# A minibinder against a winged helix-turn-helix regulator

The target was a winged helix-turn-helix transcriptional regulator from Pseudomonadota.

Target sequence: MTTIDVLHFTFASRLMHAGRQWRRISHAVVTAYGISAACARPLLAIARLGGGVRQITLAEYAGIQGASLVRLLDQLCAAGMVRREADPTDRRANALWLTATGKALTEKIEAKLAQLRASVFAGINKQDFEAALRILDALSLAASSTSSTANTRPADQADATMTQSMLSP

Starting binder sequence: MTRKELEKVIDAVMDEFSEELGRKITYETLLANFKLQENFEIAVDHFVFNKFKGDPELQRVLNMLDDIFDEAFLQ

All structures and binding effects here were computed rather than measured, and experiments might show otherwise.

## The binder's F49 and its flanking helices

The first candidate was E20S/F49T. Binder E20 had formed a salt bridge with target R71, while F49, on helix 3, lay against target T31, G34, I35 and S36. This binder was predicted to hold the target more loosely, so the parent sequence, the best design so far, stayed unchanged. No reliable pose emerged; losing either the charge or the aromatic ring could have been responsible.

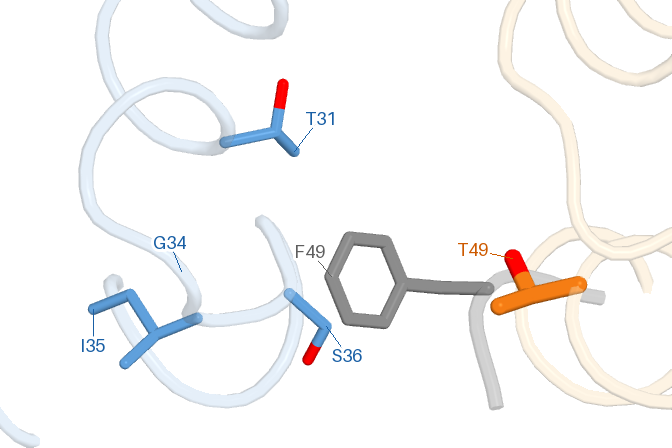
F49T beside target T31, G34, I35 and S36, with the old side chain gray, the new one orange and target residues blue. Here and below, any dashes link polar atoms that lie close in one sampled model; the text follows the consensus of the predictions, so the two can differ.

L74Y replaced a binder loop leucine that touched target M16, H17 and R20. The model indicated essentially unaltered binding, and the swap was not kept. Tyrosine retained only M16, but the pose shifted and binder I42 reached target R41, perhaps in compensation.

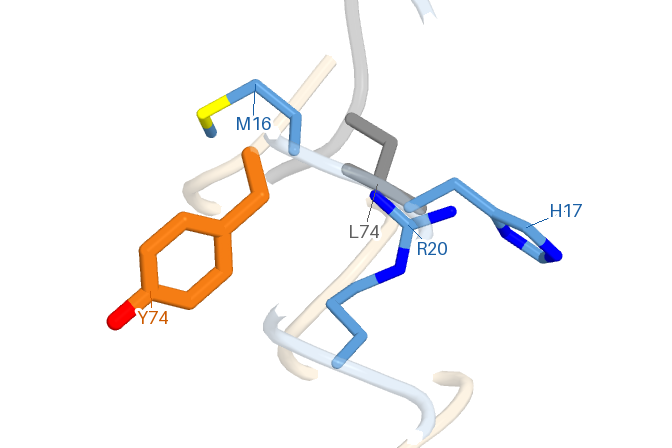
L74Y with target M16, H17 and R20.

N63W/D66K altered helix 4, where N63 grazed target R24 and D66 held it through packing, a salt bridge and a backbone hydrogen bond. Evaluation predicted weaker binding than the parent sequence. The complex could not be placed confidently. Lysine may have repelled the arginine, although the bulky tryptophan could also have interfered.

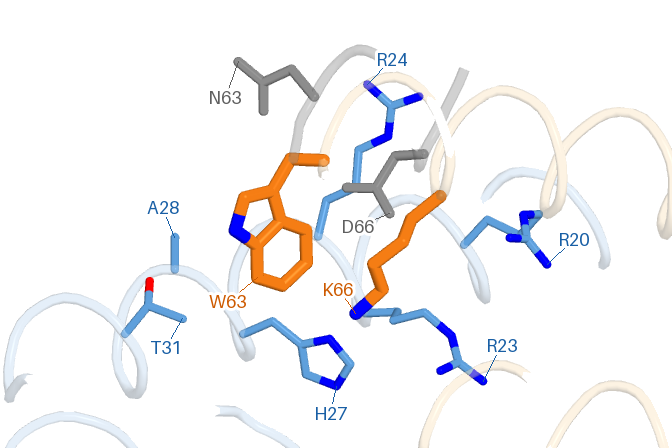
N63W/D66K laid onto the parent's pose, near target R20, R23, R24 and H27.

F69Y added a hydroxyl to a helix 4 ring that only brushed target R20. Predicted affinity worsened. No dependable pose resulted, and the slight original contact did not explain the loss.

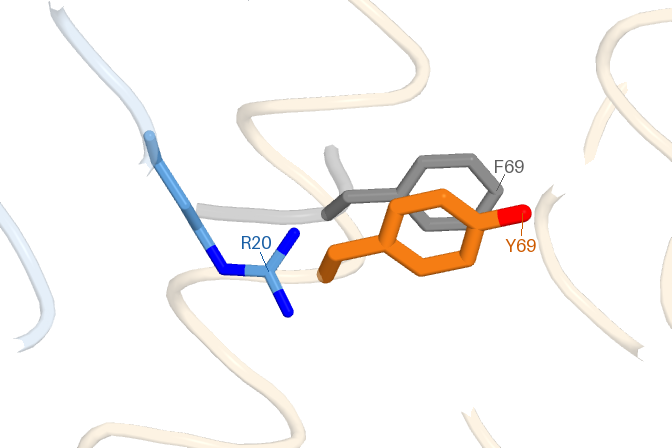
F69Y beside target R20.

## Along helix 3

In I42M/D45E, the old isoleucine had rested on target A38 and the aspartate had scarcely reached target A37. The candidate was predicted to bind more tightly and became the parent sequence. In a shifted pose, M42 spread across target H27, A37, A38 and R41, while E45 formed a salt bridge with target R23 and a hydrogen bond with H27. Longer side chains plausibly closed a gap, though neither swap could be credited alone.

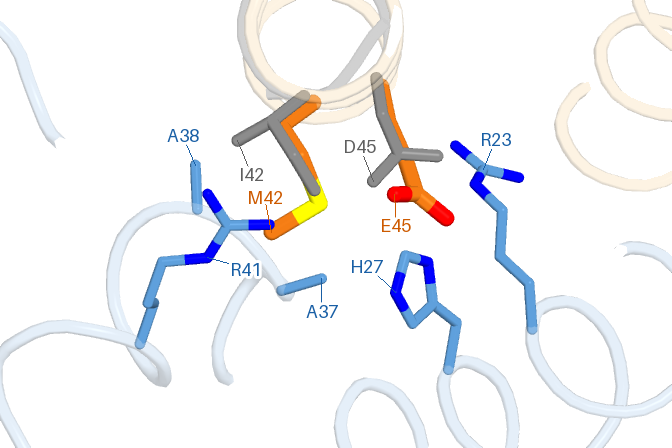
I42M/D45E with target R23, H27, A37, A38 and R41.

F49W enlarged the ring lying on target T31, G34, I35 and S36. The model reported impaired binding. Tryptophan touched the same residues, but the pose moved, suggesting that the larger ring fitted only by displacing the binder.

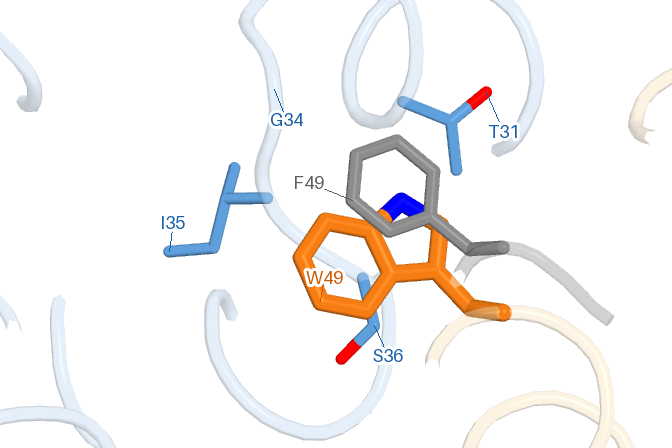
F49W against target T31, G34, I35 and S36.

E38D shortened the helix 3 acid that paired with target R41. This binder was computed to bind far more strongly than the parent sequence, and replaced it. D38 bridged both R23 and R41 of the target. As the pose shifted, binder N39 gained a hydrogen bond to the target Q65 backbone, binder E45 met target S36, and binder M42 exchanged target H27 and A37 for I64. The shorter acid probably let the helix seat better while engaging both arginines.

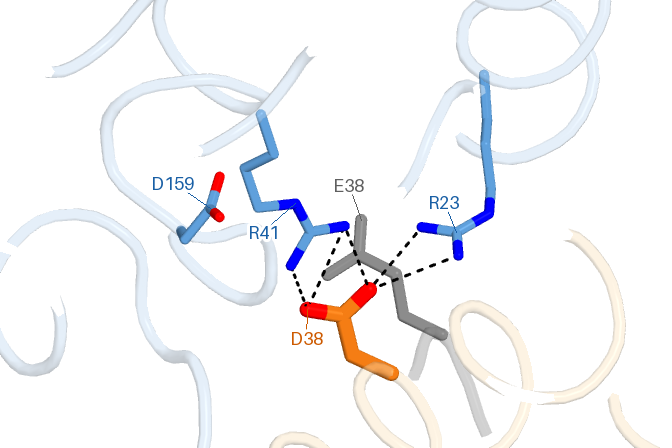
E38D with target R23, R41 and D159.

## Around the target's arginines

N63K put a positive charge on helix 4, where asparagine had lightly touched target R24. Modelled affinity fell. K63 sat close to that arginine, making repulsion a likely cause, and the contacts of binder M42 with target I64 and binder E45 with target S36 disappeared.

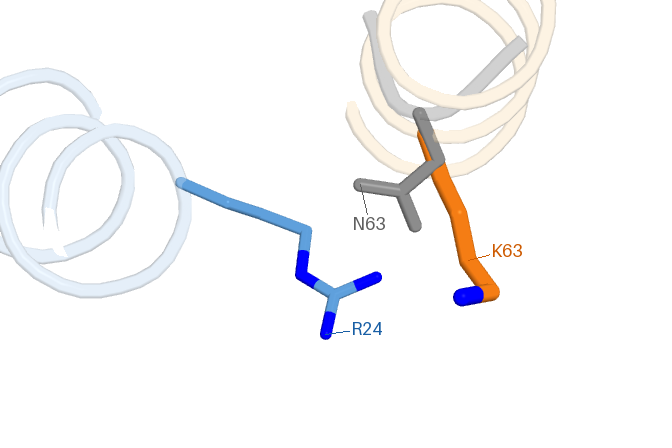
N63K beside target R24.

D38W/D66Y exchanged acids for aromatics: D38 had paired with target R23 and R41, and D66 with target R24. The prediction for this binder was a looser hold. Both rings lay against the same arginines, but the salt bridges were gone. Packing apparently could not replace charge pairing, although the cost of each swap remained unresolved.

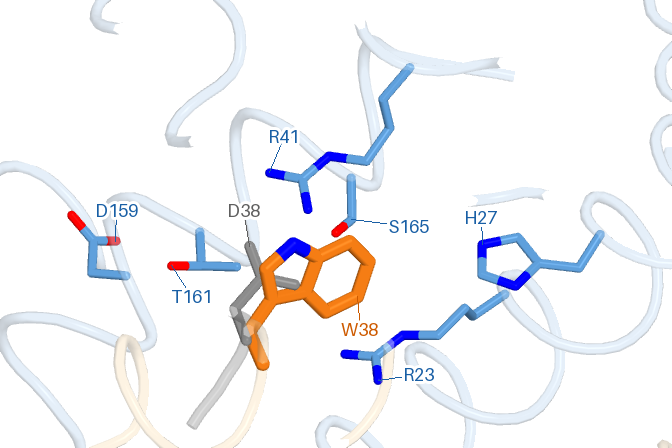
D38W among target residues including R23, H27 and R41.

## The patch around target A38 and the binder's helix 2

E45D/F49Y changed E45, which touched target S36 and A37 and hydrogen-bonded to the A37 and A38 backbone, along with F49, which covered target T31 and G34 through S36. The model returned severely impaired binding. There was no trustworthy pose. Aspartate may have fallen short of the backbone, or the tyrosine hydroxyl may have fitted poorly.

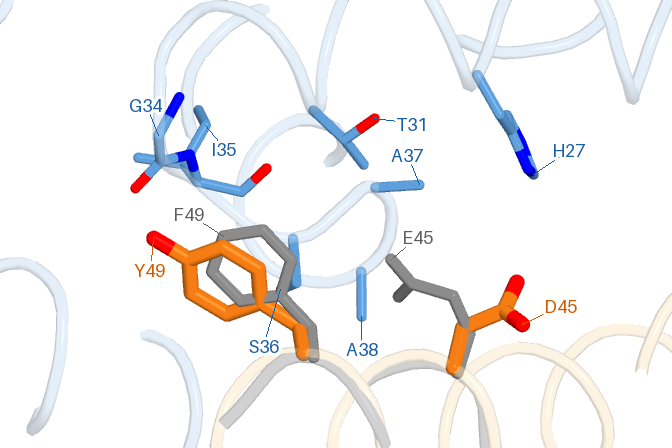
E45D/F49Y laid onto the parent's pose, near target T31 and G34 through A38.

M42F placed a ring where methionine had nestled against target A38, R41 and I64. Binding was evaluated as weaker than the parent's in the model. Phenylalanine kept A38 and R41 and added target H27 and A37, but lost I64. A flexible chain presumably followed this surface better than a rigid ring.

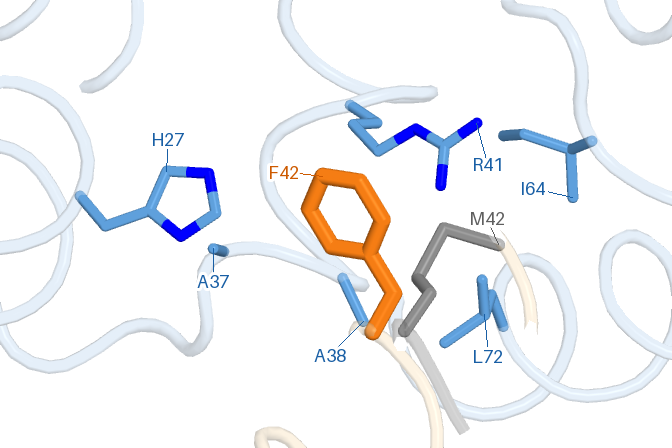
M42F with target H27, A37, A38, R41, I64 and L72.

L31E charged a helix 2 position that had no steady target contact. Predicted affinity declined. Glutamate made no lasting contact either, yet the pose shifted: binder M42 lost target I64, and binder E45 traded its hydrogen bond to the target A37 backbone for one to H27. The leucine may have supported the binder's own fold.

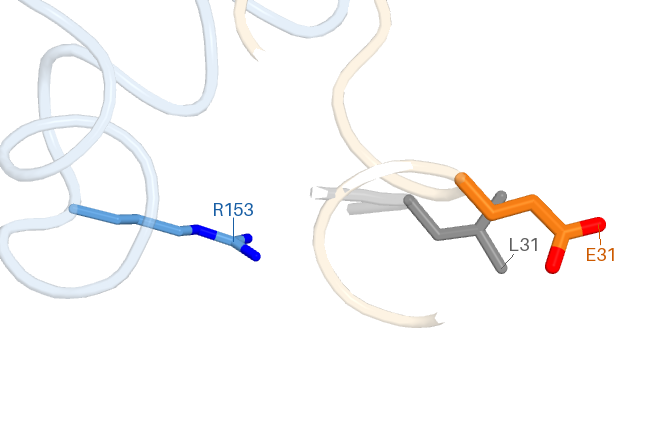
L31E with target R153.

## Helix 4 and its neighbours on helix 3

D70Y removed a helix 4 acid that formed salt bridges with target R20 and R24. The candidate was expected to bind much like the parent sequence, which was retained. Tyrosine hydrogen-bonded to target H17 and leaned on H17 and R20, apparently offsetting the lost charge pairs.

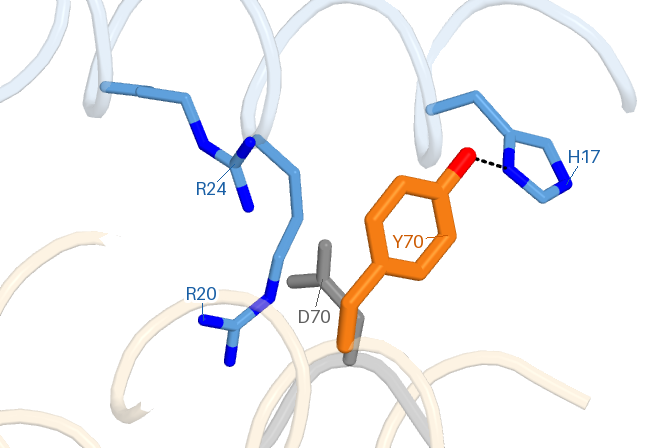
D70Y with target H17, R20 and R24.

D38E/L62D lengthened the acid bridging target R23 and R41 and replaced a helix 4 leucine resting on target T31. The model showed greatly impaired binding. The pose moved, E38 kept only R41, and D62 had no stable target contact. Reversing the earlier E38D gain probably contributed, and losing the leucine's packing may have added to the cost.

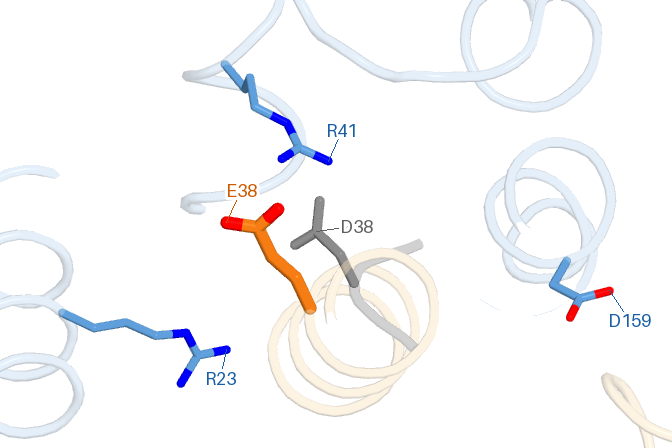
D38E with target R23, R41 and D159.

## The surface around target S36 and T31

H46N replaced a helix 3 histidine that hydrogen-bonded to target S36 and Q75 and pressed against S36, A38 and L72. On evaluation, it was predicted to bind more strongly and became the parent sequence. Asparagine preserved the hydrogen bonds and the A38 contact, while binder N50 gained a hydrogen bond to target Q75. The smaller polar group may have made room for its neighbour.

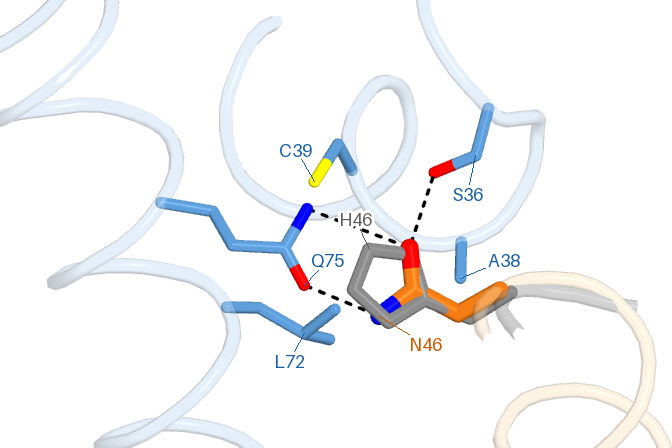
H46N with target S36, A38, C39, L72 and Q75.

F49V shrank the side chain covering target T31, G34, I35 and S36. Computed affinity dropped sharply. No convincing pose was found; short, branched valine probably could not span the surface that the flat ring had covered.

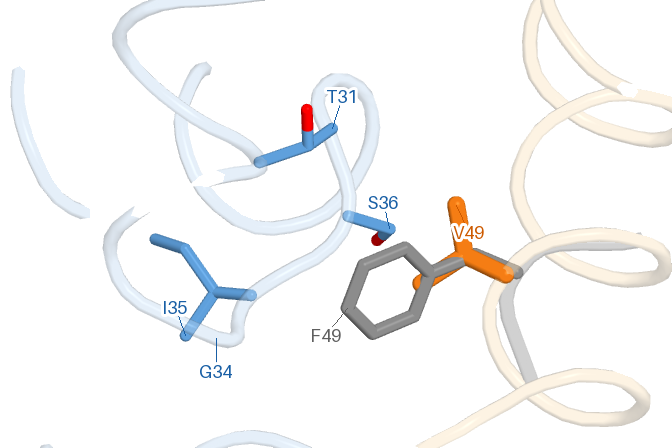
F49V laid onto the parent's pose, beside target T31, G34, I35 and S36.

L36M/L62H changed L36, on helix 3, which skimmed target Q65, and L62, which contacted target T31. This binder was predicted to hold about as tightly as the parent sequence and was not adopted. M36 made no steady contact, H62 still touched T31, and binder D66 lost its salt bridge to target R24. Histidine seemed able to supply comparable packing.

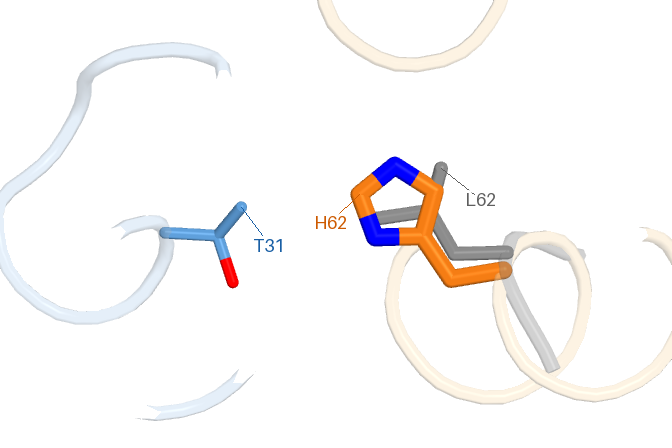
L62H beside target T31.

F49Y/L62H altered the ring on target T31 and G34 through S36, together with the leucine on T31. The model gave impaired binding. Both new residues kept that packing, and Y49 added hydrogen bonds to the target G34 and I35 backbone. Since L62H had been tolerated alongside L36M, tyrosine was the likelier cause, though it was not tested alone. Its new bonds may not have repaid the cost of stripping water from the hydroxyl.

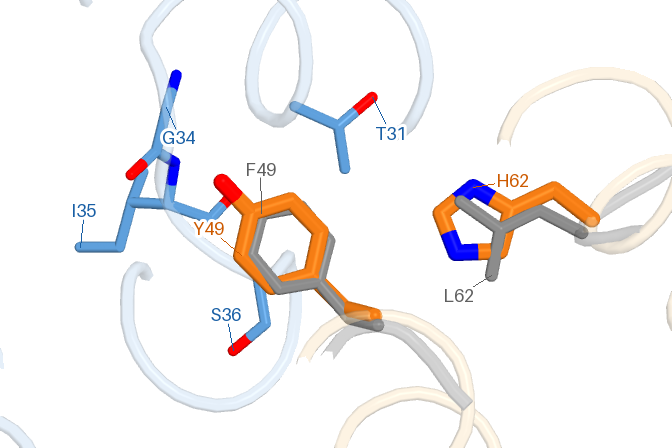
F49Y/L62H with target T31, G34, I35 and S36.

## The whole interface

The best design carried E38D/I42M/D45E/H46N and was predicted to bind far better than the starting binder, with a confidently modelled interface.

Final binder sequence: MTRKELEKVIDAVMDEFSEELGRKITYETLLANFKLQDNFEMAVENFVFNKFKGDPELQRVLNMLDDIFDEAFLQ

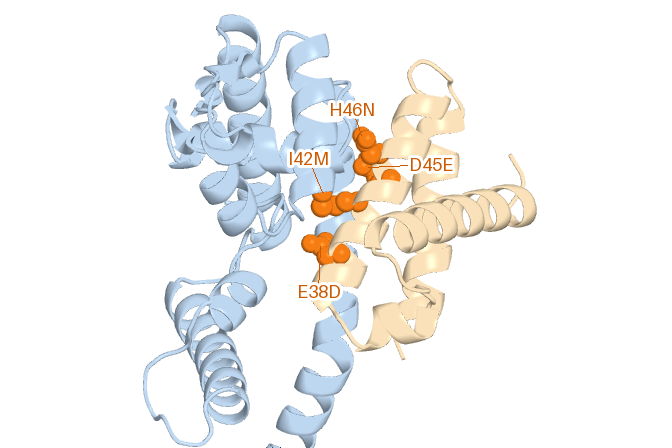
The final complex, with the target pale blue, the binder pale orange and side chains that differ from the start as orange spheres.

The predictions favored an interface carried by binder helix 3: a short acid at 38 for target R23 and R41, flexible methionine at 42, glutamate at 45 reaching the target backbone, a small amide at 46 for target S36 and Q75, and phenylalanine at 49. Every candidate that replaced that phenylalanine fared worse.

Around this core, binder acids at 20, 41, 66, 67 and 70 paired with target arginines, although tyrosine was tolerated at 70, as it was at 74. Binder position 62 appeared to accept leucine or histidine against target T31. The predictions disfavored positive charge near target R24, aromatics replacing the binder's acids at 38 and 66 together, phenylalanine at 42, tyrosine at 69, and glutamate in place of binder L31, even though that leucine made no steady contact with the target.